Side-chain swaps in an antibody Fv modelled against Protein S100

The target is Protein S100 from Percomorphaceae.

Target sequence: MESAINALVSGFKAYAGRDGSSDTLSRDEFYRLVSSELPNFIKKADDPAAIDQLMSSLDKNNDGELNFLEFWQLIGQLASKHGRFSQ

Starting Fv, with each chain numbered sequentially: VH: QVQLQQSGPELVKPGVSVKISCKASGYIFTSYNIYWVKQRPGQGLEWIGWISPGRGRTKYNEKFKGKATLTADTSSSTASMQLSSLTSEDSAVYFCARELYLSYAYWGQGTSVTVSS VL: DIVLTQSPASLAVSLGQRATISCRASESLLEKHNIFLNWYQQKPGQPPKLLIYRASSLQSGIPARFSGSGSRTDFTLTINPVEADDVATYYCQQTDSYPETFGSGTKLEIK

Folding the sequences together gives this model.
Amino acid sequence: MESAINALVSGFKAYAGRDGSSDTLSRDEFYRLVSSELPNFIKKADDPAAIDQLMSSLDKNNDGELNFLEFWQLIGQLASKHGRFSQ
Amino acid sequence: QVQLQQSGPELVKPGVSVKISCKASGYIFTSYNIYWVKQRPGQGLEWIGWISPGRGRTKYNEKFKGKATLTADTSSSTASMQLSSLTSEDSAVYFCARELYLSYAYWGQGTSVTVSS
Amino acid sequence: DIVLTQSPASLAVSLGQRATISCRASESLLEKHNIFLNWYQQKPGQPPKLLIYRASSLQSGIPARFSGSGSRTDFTLTINPVEADDVATYYCQQTDSYPETFGSGTKLEIK
């Protein structure tokens, strides 16, 4: 389990400021992450409108930036769906 | 509808600074990056950088570090670019654009900067 | 820096015919499952207008006679059929790597 957490943390850092220099993902950085790393887990990951709505649903304060906890909420939703757990 | 309205033309002397504004409307200003692009005849289009207005986070083309400074004022929905220590190489049309999927779907009308001695 | 080389630099095409504009990247733009290559149209005194994003996706409001194709380093914008309103300069852009870069441009004229 620790290796999976490390991989997700590392994955986030690779796209936040492209070199891990930011604690957050911009909308563009989020789009790059999702379309590149999660193409099979997110329905219509190549559709701009679908990804735009997804980003907006996670960015509760509308500042155009996702922190790691907001990103982790997405990962939890994907893992729940992939494991076929009820919500 | 999304609109980006830029400030008017600038005629300036070498060595001074100029500030170009880009007023956004028709969307949540803090939710999207604003990109800046330079266009000179014969040089084509050059990417300057972007600002994420919600937190003021910026990314610059190394070529423009020290030349361009990007800021945003959320209360007025206005992104700005300051160009410092102007030379004739800075004479160009400058555009702001709003991001959409690593593409620029919405553009300001452009601001002409002319640096003459 | 990724250099985008467009060819031809200028192109004259008869009304109703096909125009083909090429964009070649100095490095592959294929990053896993994505291609971040865009096409813009620019008329004198106007800002660029987005035509195609992600190499082949048509922007909302753009006529279907515009299409994009290609992968890795070789990309093509096709206009078929060419209309008088298509007289402009066309630019490709990559947003795959920093610094983002634009192609050198291709002027389209009606002959």
């Amino acid at each position: 389990m620790e290796s999976a957490i490390n991989a997700l943390v590392s994955g986030f850092k690779a796209y936040a400021g492209r070199d891990g220099s930011s604690d957050t993902l911009s909308r563009d950085e989020f789009y790059r992450l999702v379309s590149s790393e999660l193409p099979n887990f997110i329905k219509k990951a190549d559709d701009p409108a679908a990804i735009d709505q997804l980003m907006s649903s996670l960015d509760k304060n509308n500042d155009g930036e996702l922190n790691f906890l907001e990103f982790w909420q997405l990962i939890g939703q994907l893992a729940s769906k992939h494991g076929r757990f009820s919500q | 509808q999304v609109q980006l309205q830029q400030s008017g033309p600038e005629l300036v002397k070498p060595g001074v600074s100029v500030k170009i504004s880009c007023k956004a409307s028709g969307y949540i200003f803090t939710s999207y990056n604003i990109y800046w692009v330079k266009q000179r005849p014969g040089q084509g289009l050059e990417w300057i950088g972007w600002i994420s207005p919600g937190r003021g986070r910026t990314k610059y083309n190394e070529k423009f570090k020290g030349k361009a400074t990007l800021t945003a004022d959320t209360s007025s929905s206005t992104a700005s670019m300051q160009l410092s220590s102007l030379t004739s190489e800075d004479s160009a049309v400058y555009f702001c654009a709003r991001e959409l999927y690593l593409s620029y779907a919405y553009w300001g009308q452009g601001t002409s900067v002319t640096v003459s001695s | 820096d990724i250099v985008l080389t467009q060819s031809p630099a200028s192109l004259a095409v008869s009304l109703g015919q096909r125009a083909t504009i090429s964009c070649r990247a100095s490095e592959s733009l294929l990053e896993k499952h994505n291609i971040f290559l865009n096409w813009y149209q620019q008329k004198p005194g106007q800002p660029p207008k987005l035509l195609i994003y992600r190499a082949s996706s048509l922007q909302s409001g753009i006529p279907a006679r515009f299409s994009g194709s290609g992968s890795r380093t070789d990309f093509t914008l096709t206009i078929n059929p060419v209309e008088a309103d298509d007289v402009a300069t066309y630019y490709c852009q990559q947003t795959d790597s920093y610094p983002e870069t634009f192609g050198s441009g291709t002027k389209l004229e009606i002959k």

All structures and binding effects described here are inferred by computation rather than observed in experiments.

1. For the heavy L102Q/light T95Y variant, we would expect binding on par with that of the incumbent, the best design so far and at present the starting Fv. Heavy L102, in CDR-H3, lies against target D28 and R32; glutamine keeps a hydrogen bond to D28 but leaves R32. In CDR-L3, light Y95 retains the backbone hydrogen bond to target R32 and adds another to R18. Heavy Y35 and E99 lose hydrogen bonds to target D28, while an unfavorable approach between the acids E99 and D28 also disappears. Gains and losses may cancel, and neither swap is kept.

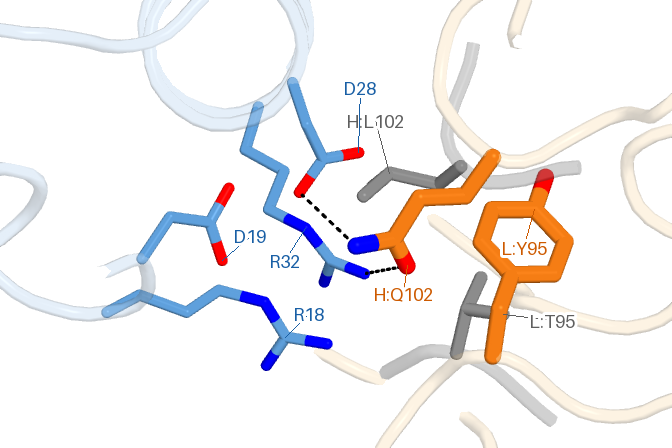
Heavy L102Q/light T95Y beside target R18, D19, D28 and R32, with old side chains in gray, new ones in orange and target residues in blue. Only one of the repeated predictions is pictured each time, with dashes for its possible hydrogen bonds; the text follows the consensus of the predictions, so the two can differ.

2. Set against the incumbent, heavy R55K/light R54M is predicted to underperform it by a wide margin. Heavy R55, in CDR-H2, rests on target loop residues D63 and E65 and forms a salt bridge with D63, while light R54, in CDR-L2, touches target D46. No reliable complex emerges for the variant. Lysine preserves a positive charge beside an acidic surface whereas methionine removes one, which makes the light-chain swap the likelier cause, though the pair cannot be separated here.

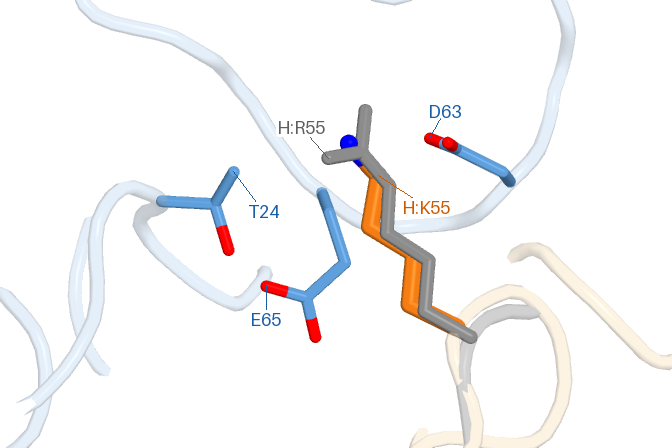
Heavy R55K, laid onto the earlier design's pose, with target T24, D63 and E65.

3. Binding under heavy N33A/heavy S103A is predicted to be preserved. Heavy N33, in CDR-H1, only grazes target S26 and D28, and heavy S103, in CDR-H3, has no persistent contact. Neither alanine engages the target, so little appears to be given up or gained. The incumbent stays.

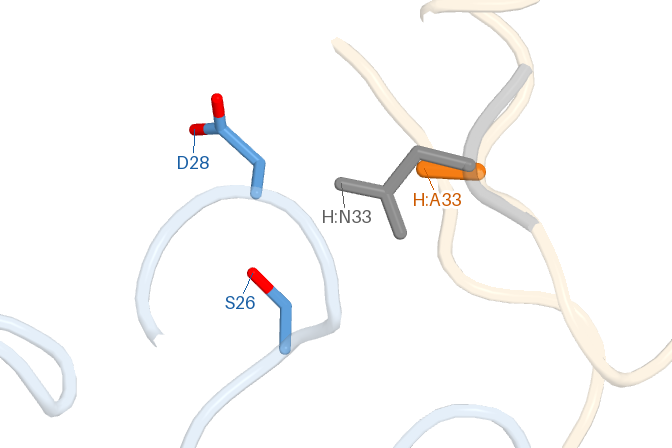
Heavy N33A with target S26 and D28.

4. For heavy S52F/light N34R, we would expect far weaker binding than the incumbent's. Heavy S52, in CDR-H2, hydrogen-bonds to target E65, and light N34, in CDR-L1, to S35 and S36 on a target helix. Both small polar residues give way to much larger ones, and the model cannot place the variant with confidence. Crowding at either site is plausible, and the arginine would also bring positive charge near target R32.

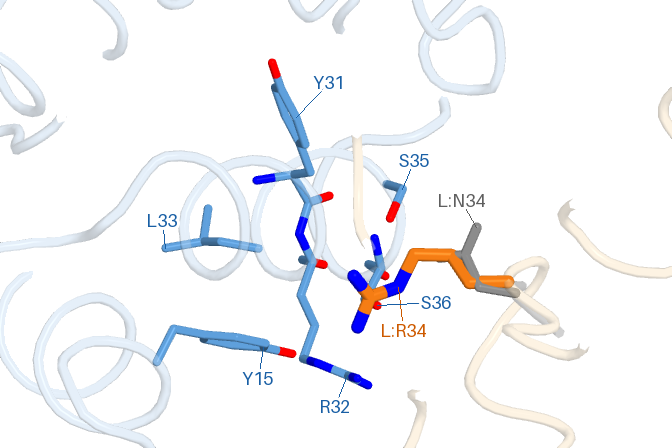
Light N34R, laid onto the earlier design's pose, with target Y15, Y31, R32, L33, S35 and S36.

5. The pair heavy G54R/light F36L falls far below the incumbent in the predictions. Heavy G54, in CDR-H2, just brushes target D63, and light F36, in CDR-L1, presses against target R32. The variant has no dependable binding geometry from which to read new contacts. Replacing glycine may strain the loop, and leucine lacks the flat aromatic face that suits an arginine neighbor; either could account for the loss.

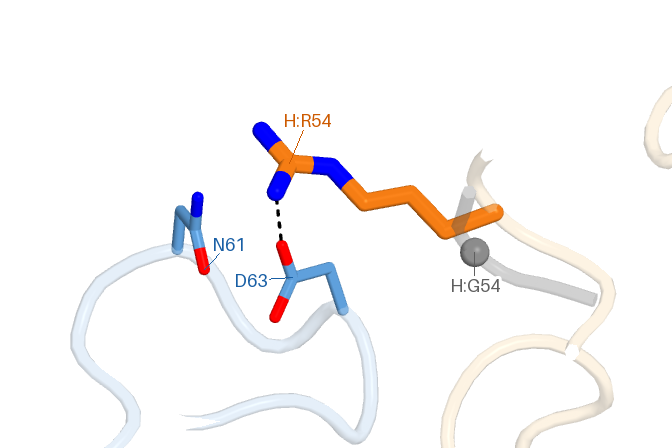
Heavy G54R with target N61 and D63.

6. Binding under heavy R55T/light N34Y is predicted to be severely impaired, and the placement of the Fv is uncertain. Threonine cannot reproduce the salt bridge from heavy R55 to target D63, and tyrosine is poorly sized to repeat the close hydrogen bonds of light N34 to target S35 and S36. Together with step 4, this suggests limited room at light 34, although each enlargement comes with a second swap.

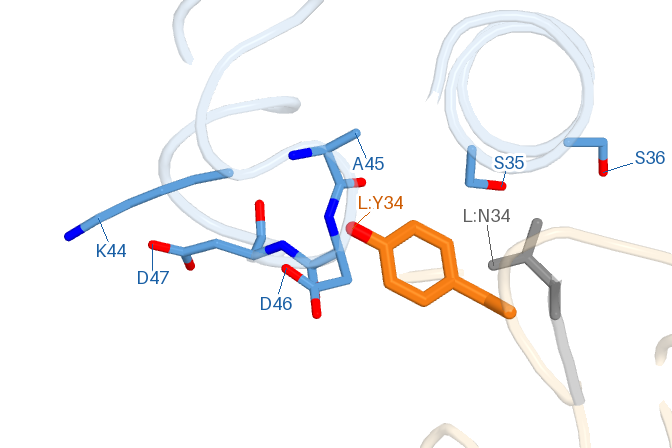
Light N34Y, laid onto the earlier design's pose, with target S35, S36, K44, A45, D46 and D47.

7. For heavy S31R/light R54L, we would expect binding much weaker than the incumbent's. Heavy S31, in CDR-H1, hydrogen-bonds through its backbone to target R27 and also bonds to the backbone of target N62. Arginine would put bulk and like charge beside R27, while leucine at light 54 removes the positive charge next to target D46. No convincing complex is obtained, as in step 2, where light R54 is also made hydrophobic.

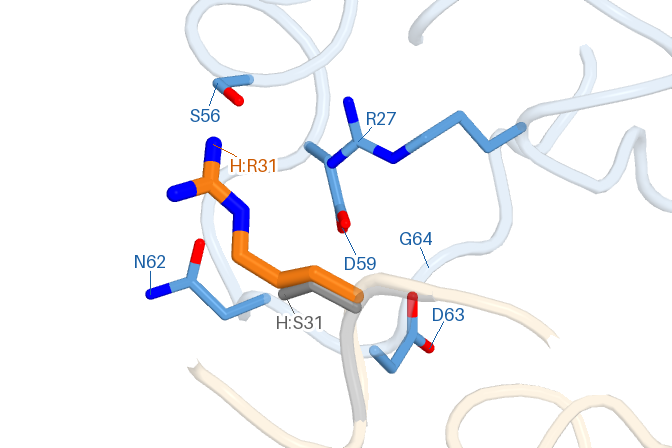
Heavy S31R, laid onto the earlier design's pose, with target R27, S56, D59, N62, D63 and G64.

8. Compared with the incumbent, light F36W/light D96F is predicted to outperform it. Tryptophan at light 36 covers target Y31 as well as R32, where phenylalanine reaches only R32. In CDR-L3, light F96 keeps a backbone hydrogen bond to target R32 but gives up the aspartate's salt bridge to it and the backbone bond to R18. Elsewhere, heavy W50 and light Y98 settle against target D19, and light R54 bonds to the backbone of target D46, while heavy T30, S52 and R57 each lose some contact. Broader aromatic packing plausibly outweighs the lost salt bridge, though neither swap is tested alone. Both are carried forward in the new incumbent.

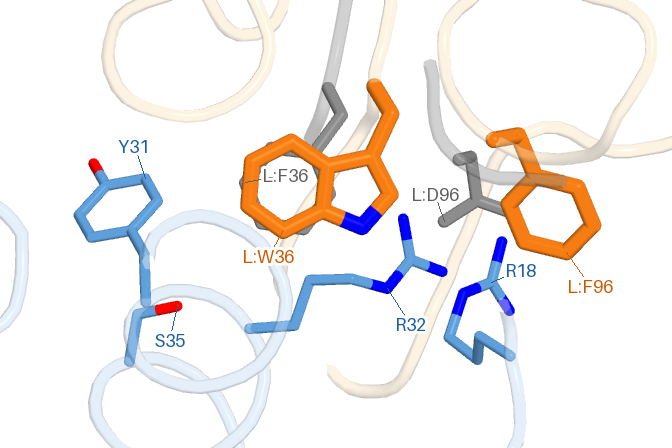
Light F36W/light D96F with target R18, Y31, R32 and S35.

9. Binding under heavy S31A/heavy L102Y is predicted to be impaired. Heavy A31 retains the backbone bond to target R27 but, lacking a hydroxyl, loses the bond to N62. Heavy Y102 still lies against target D28 and R32 and now reaches and hydrogen-bonds to R18, though the leucine's backbone bond to D28 is gone. The lost bonds may matter more than the added surface, and the incumbent is retained.

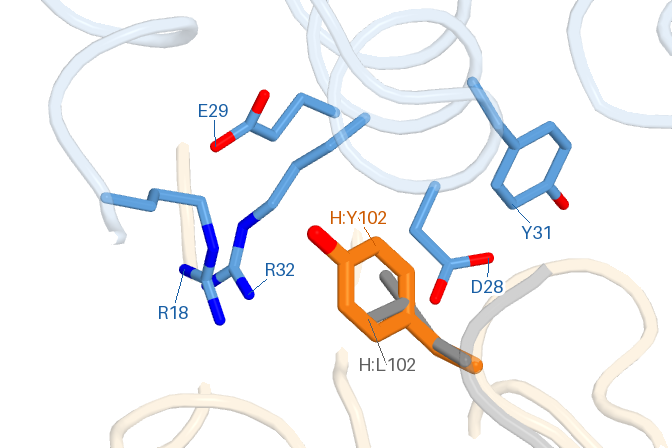
Heavy L102Y with target R18, D28, E29, Y31 and R32.

10. For heavy R55M/heavy L102P, we would expect far weaker binding than the incumbent's. Methionine offers no charge to target D63. Proline has no backbone NH to donate a hydrogen bond, so it probably forfeits the bond from heavy L102 to target D28, and it may also distort CDR-H3. The modelled complex is too uncertain to show which change matters more.

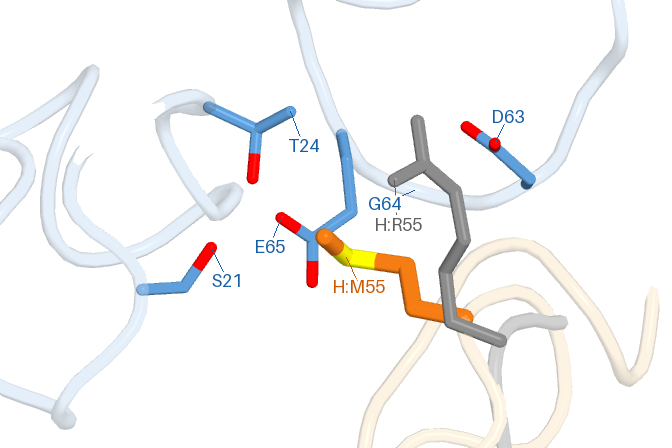
Heavy R55M, laid onto the earlier design's pose, with target S21, T24, D63, G64 and E65.

11. The pair heavy Y101L/light E31F is computed to trail the incumbent by a large margin. Heavy Y101, in CDR-H3, spans target R27, Y31, P48, I51 and D52 and hydrogen-bonds to R27 and D52. Leucine loses those bonds and no longer reaches I51 or D52. In CDR-L1, light E31 trades its salt bridge with target R32 for phenylalanine packing on Y15, R32 and S36. That new surface seems a poor return for a less completely filled site and, with light D96 already gone, a target arginine left without an acidic partner.

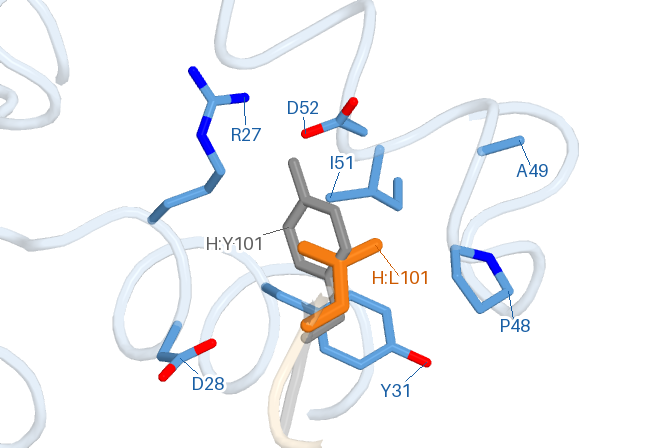
Heavy Y101L with target R27, D28, Y31, P48, A49, I51 and D52.

12. Binding under light K32S/light F96T is predicted to be preserved. Serine at light 32, in CDR-L1, drops the lysine's salt bridge to target E37 and only skims S36. Light T96 keeps the backbone bond to target R32 and regains that to R18. Unless the swaps offset each other, the E37 bridge is dispensable and light 96 works mainly through its backbone, which would point to light W36 as the source of the gain in step 8. The incumbent stays.

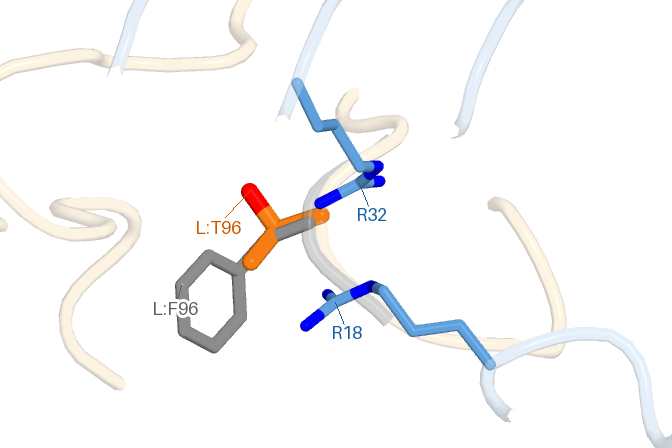
Light F96T with target R18 and R32.

13. For heavy I34S/light H33N, we would expect binding comparable to the incumbent's. Heavy 34, in CDR-H1, makes no lasting target contact as either residue. Light H33, in CDR-L1, bonds to the backbone of target S35 and rests on S36 and P39, all of which asparagine merely brushes. Heavy Y101 also loses its hydrogen bonds to target R27 and D52. The contacts do not explain why these losses cost so little, but they caution against attributing step 11 to those bonds alone. Neither swap is adopted.

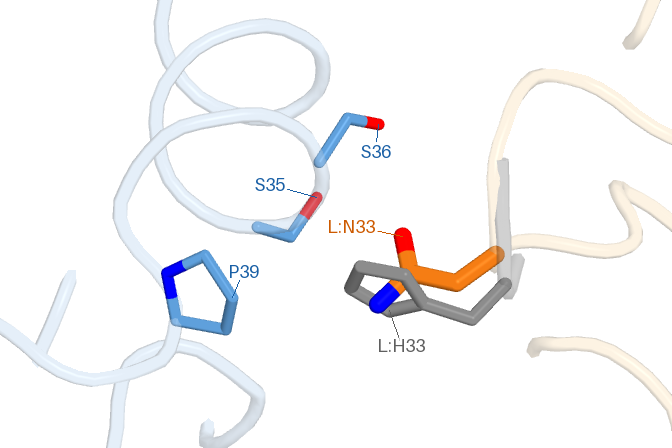
Light H33N with target S35, S36 and P39.

14. Set against the incumbent, heavy S52L/heavy R55K is predicted to surpass it. Heavy S52 has by now only marginal contact with target D63 and E65, whereas leucine sits against E65. Heavy K55 forms salt bridges to both acids, where arginine bridges only D63. Light T95 and Y98 also gain contact with target R18. The flexible lysine may sit better between the carboxylates, with leucine filling the adjacent space, but the credit cannot be divided. The result casts further suspicion on light R54M in step 2, although the background has changed. Both swaps enter the incumbent.

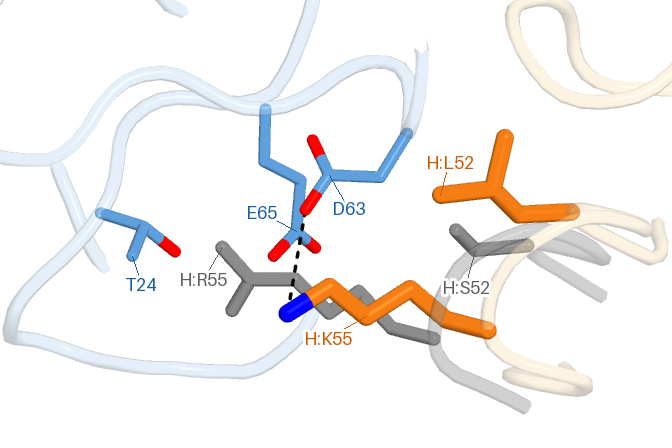
Heavy S52L/heavy R55K with target T24, D63 and E65.

15. Binding under heavy Y32P/heavy Y35I is predicted to be severely impaired. In CDR-H1, heavy Y32 lies against target R27 and D52 and hydrogen-bonds to D52, whereas proline scarcely reaches R27. Isoleucine at heavy 35 loses the tyrosine's hydrogen bond to target D28 and makes no steady contact in its place. Neighboring heavy S31 also loses its bonds to target R27 and N62, suggesting that the whole loop is disturbed. The swaps are discarded.

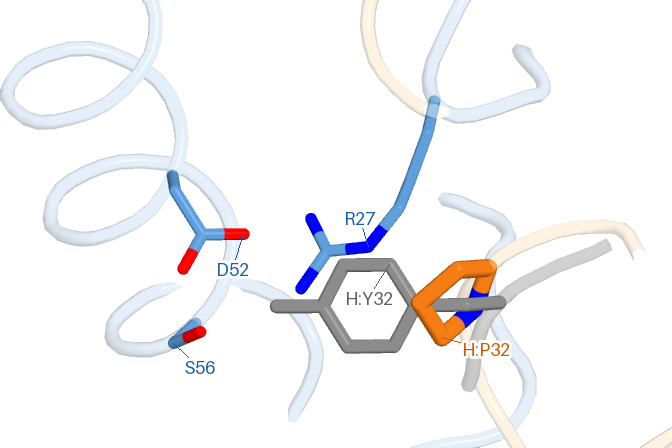
Heavy Y32P with target R27, D52 and S56.

The best design overall is that of step 14, carrying heavy S52L/heavy R55K/light F36W/light D96F. It is predicted to bind far better than the starting Fv, with moderate confidence in the modelled interface.

Final sequence: VH: QVQLQQSGPELVKPGVSVKISCKASGYIFTSYNIYWVKQRPGQGLEWIGWILPGKGRTKYNEKFKGKATLTADTSSSTASMQLSSLTSEDSAVYFCARELYLSYAYWGQGTSVTVSS VL: DIVLTQSPASLAVSLGQRATISCRASESLLEKHNIWLNWYQQKPGQPPKLLIYRASSLQSGIPARFSGSGSRTDFTLTINPVEADDVATYYCQQTFSYPETFGSGTKLEIK

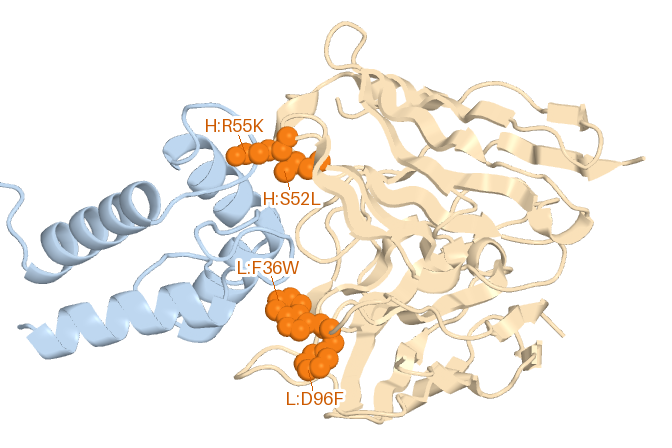
The whole final complex, with the target in pale blue, the binder in pale orange and side chains that differ from the start as orange spheres.

With the caveat that every swap is judged in a pair, the predictions favor aromatic cover of the target's helical face: tyrosines at heavy 32 and 101 over target R27 and D52, and tryptophan at light 36 over target Y31 and R32. Heavy Y35 and the backbone of heavy L102 engage target D28. The predictions also favor complementary charges, with lysine at heavy 55 and leucine beside it at heavy 52 facing target D63 and E65, arginine at light 54 facing target D46, and glutamate at light 31 facing target R32. Small polar residues suit heavy 31 and light 34, while heavy 33, 34 and 103 and light 32, 33, 95 and 96 appear more tolerant. The modelled outcomes argue against uncharged residues at heavy 55 or light 54, bulky ones at heavy 31, heavy 54 or light 34, smaller replacements for the central aromatics, and proline at heavy 32 or 102.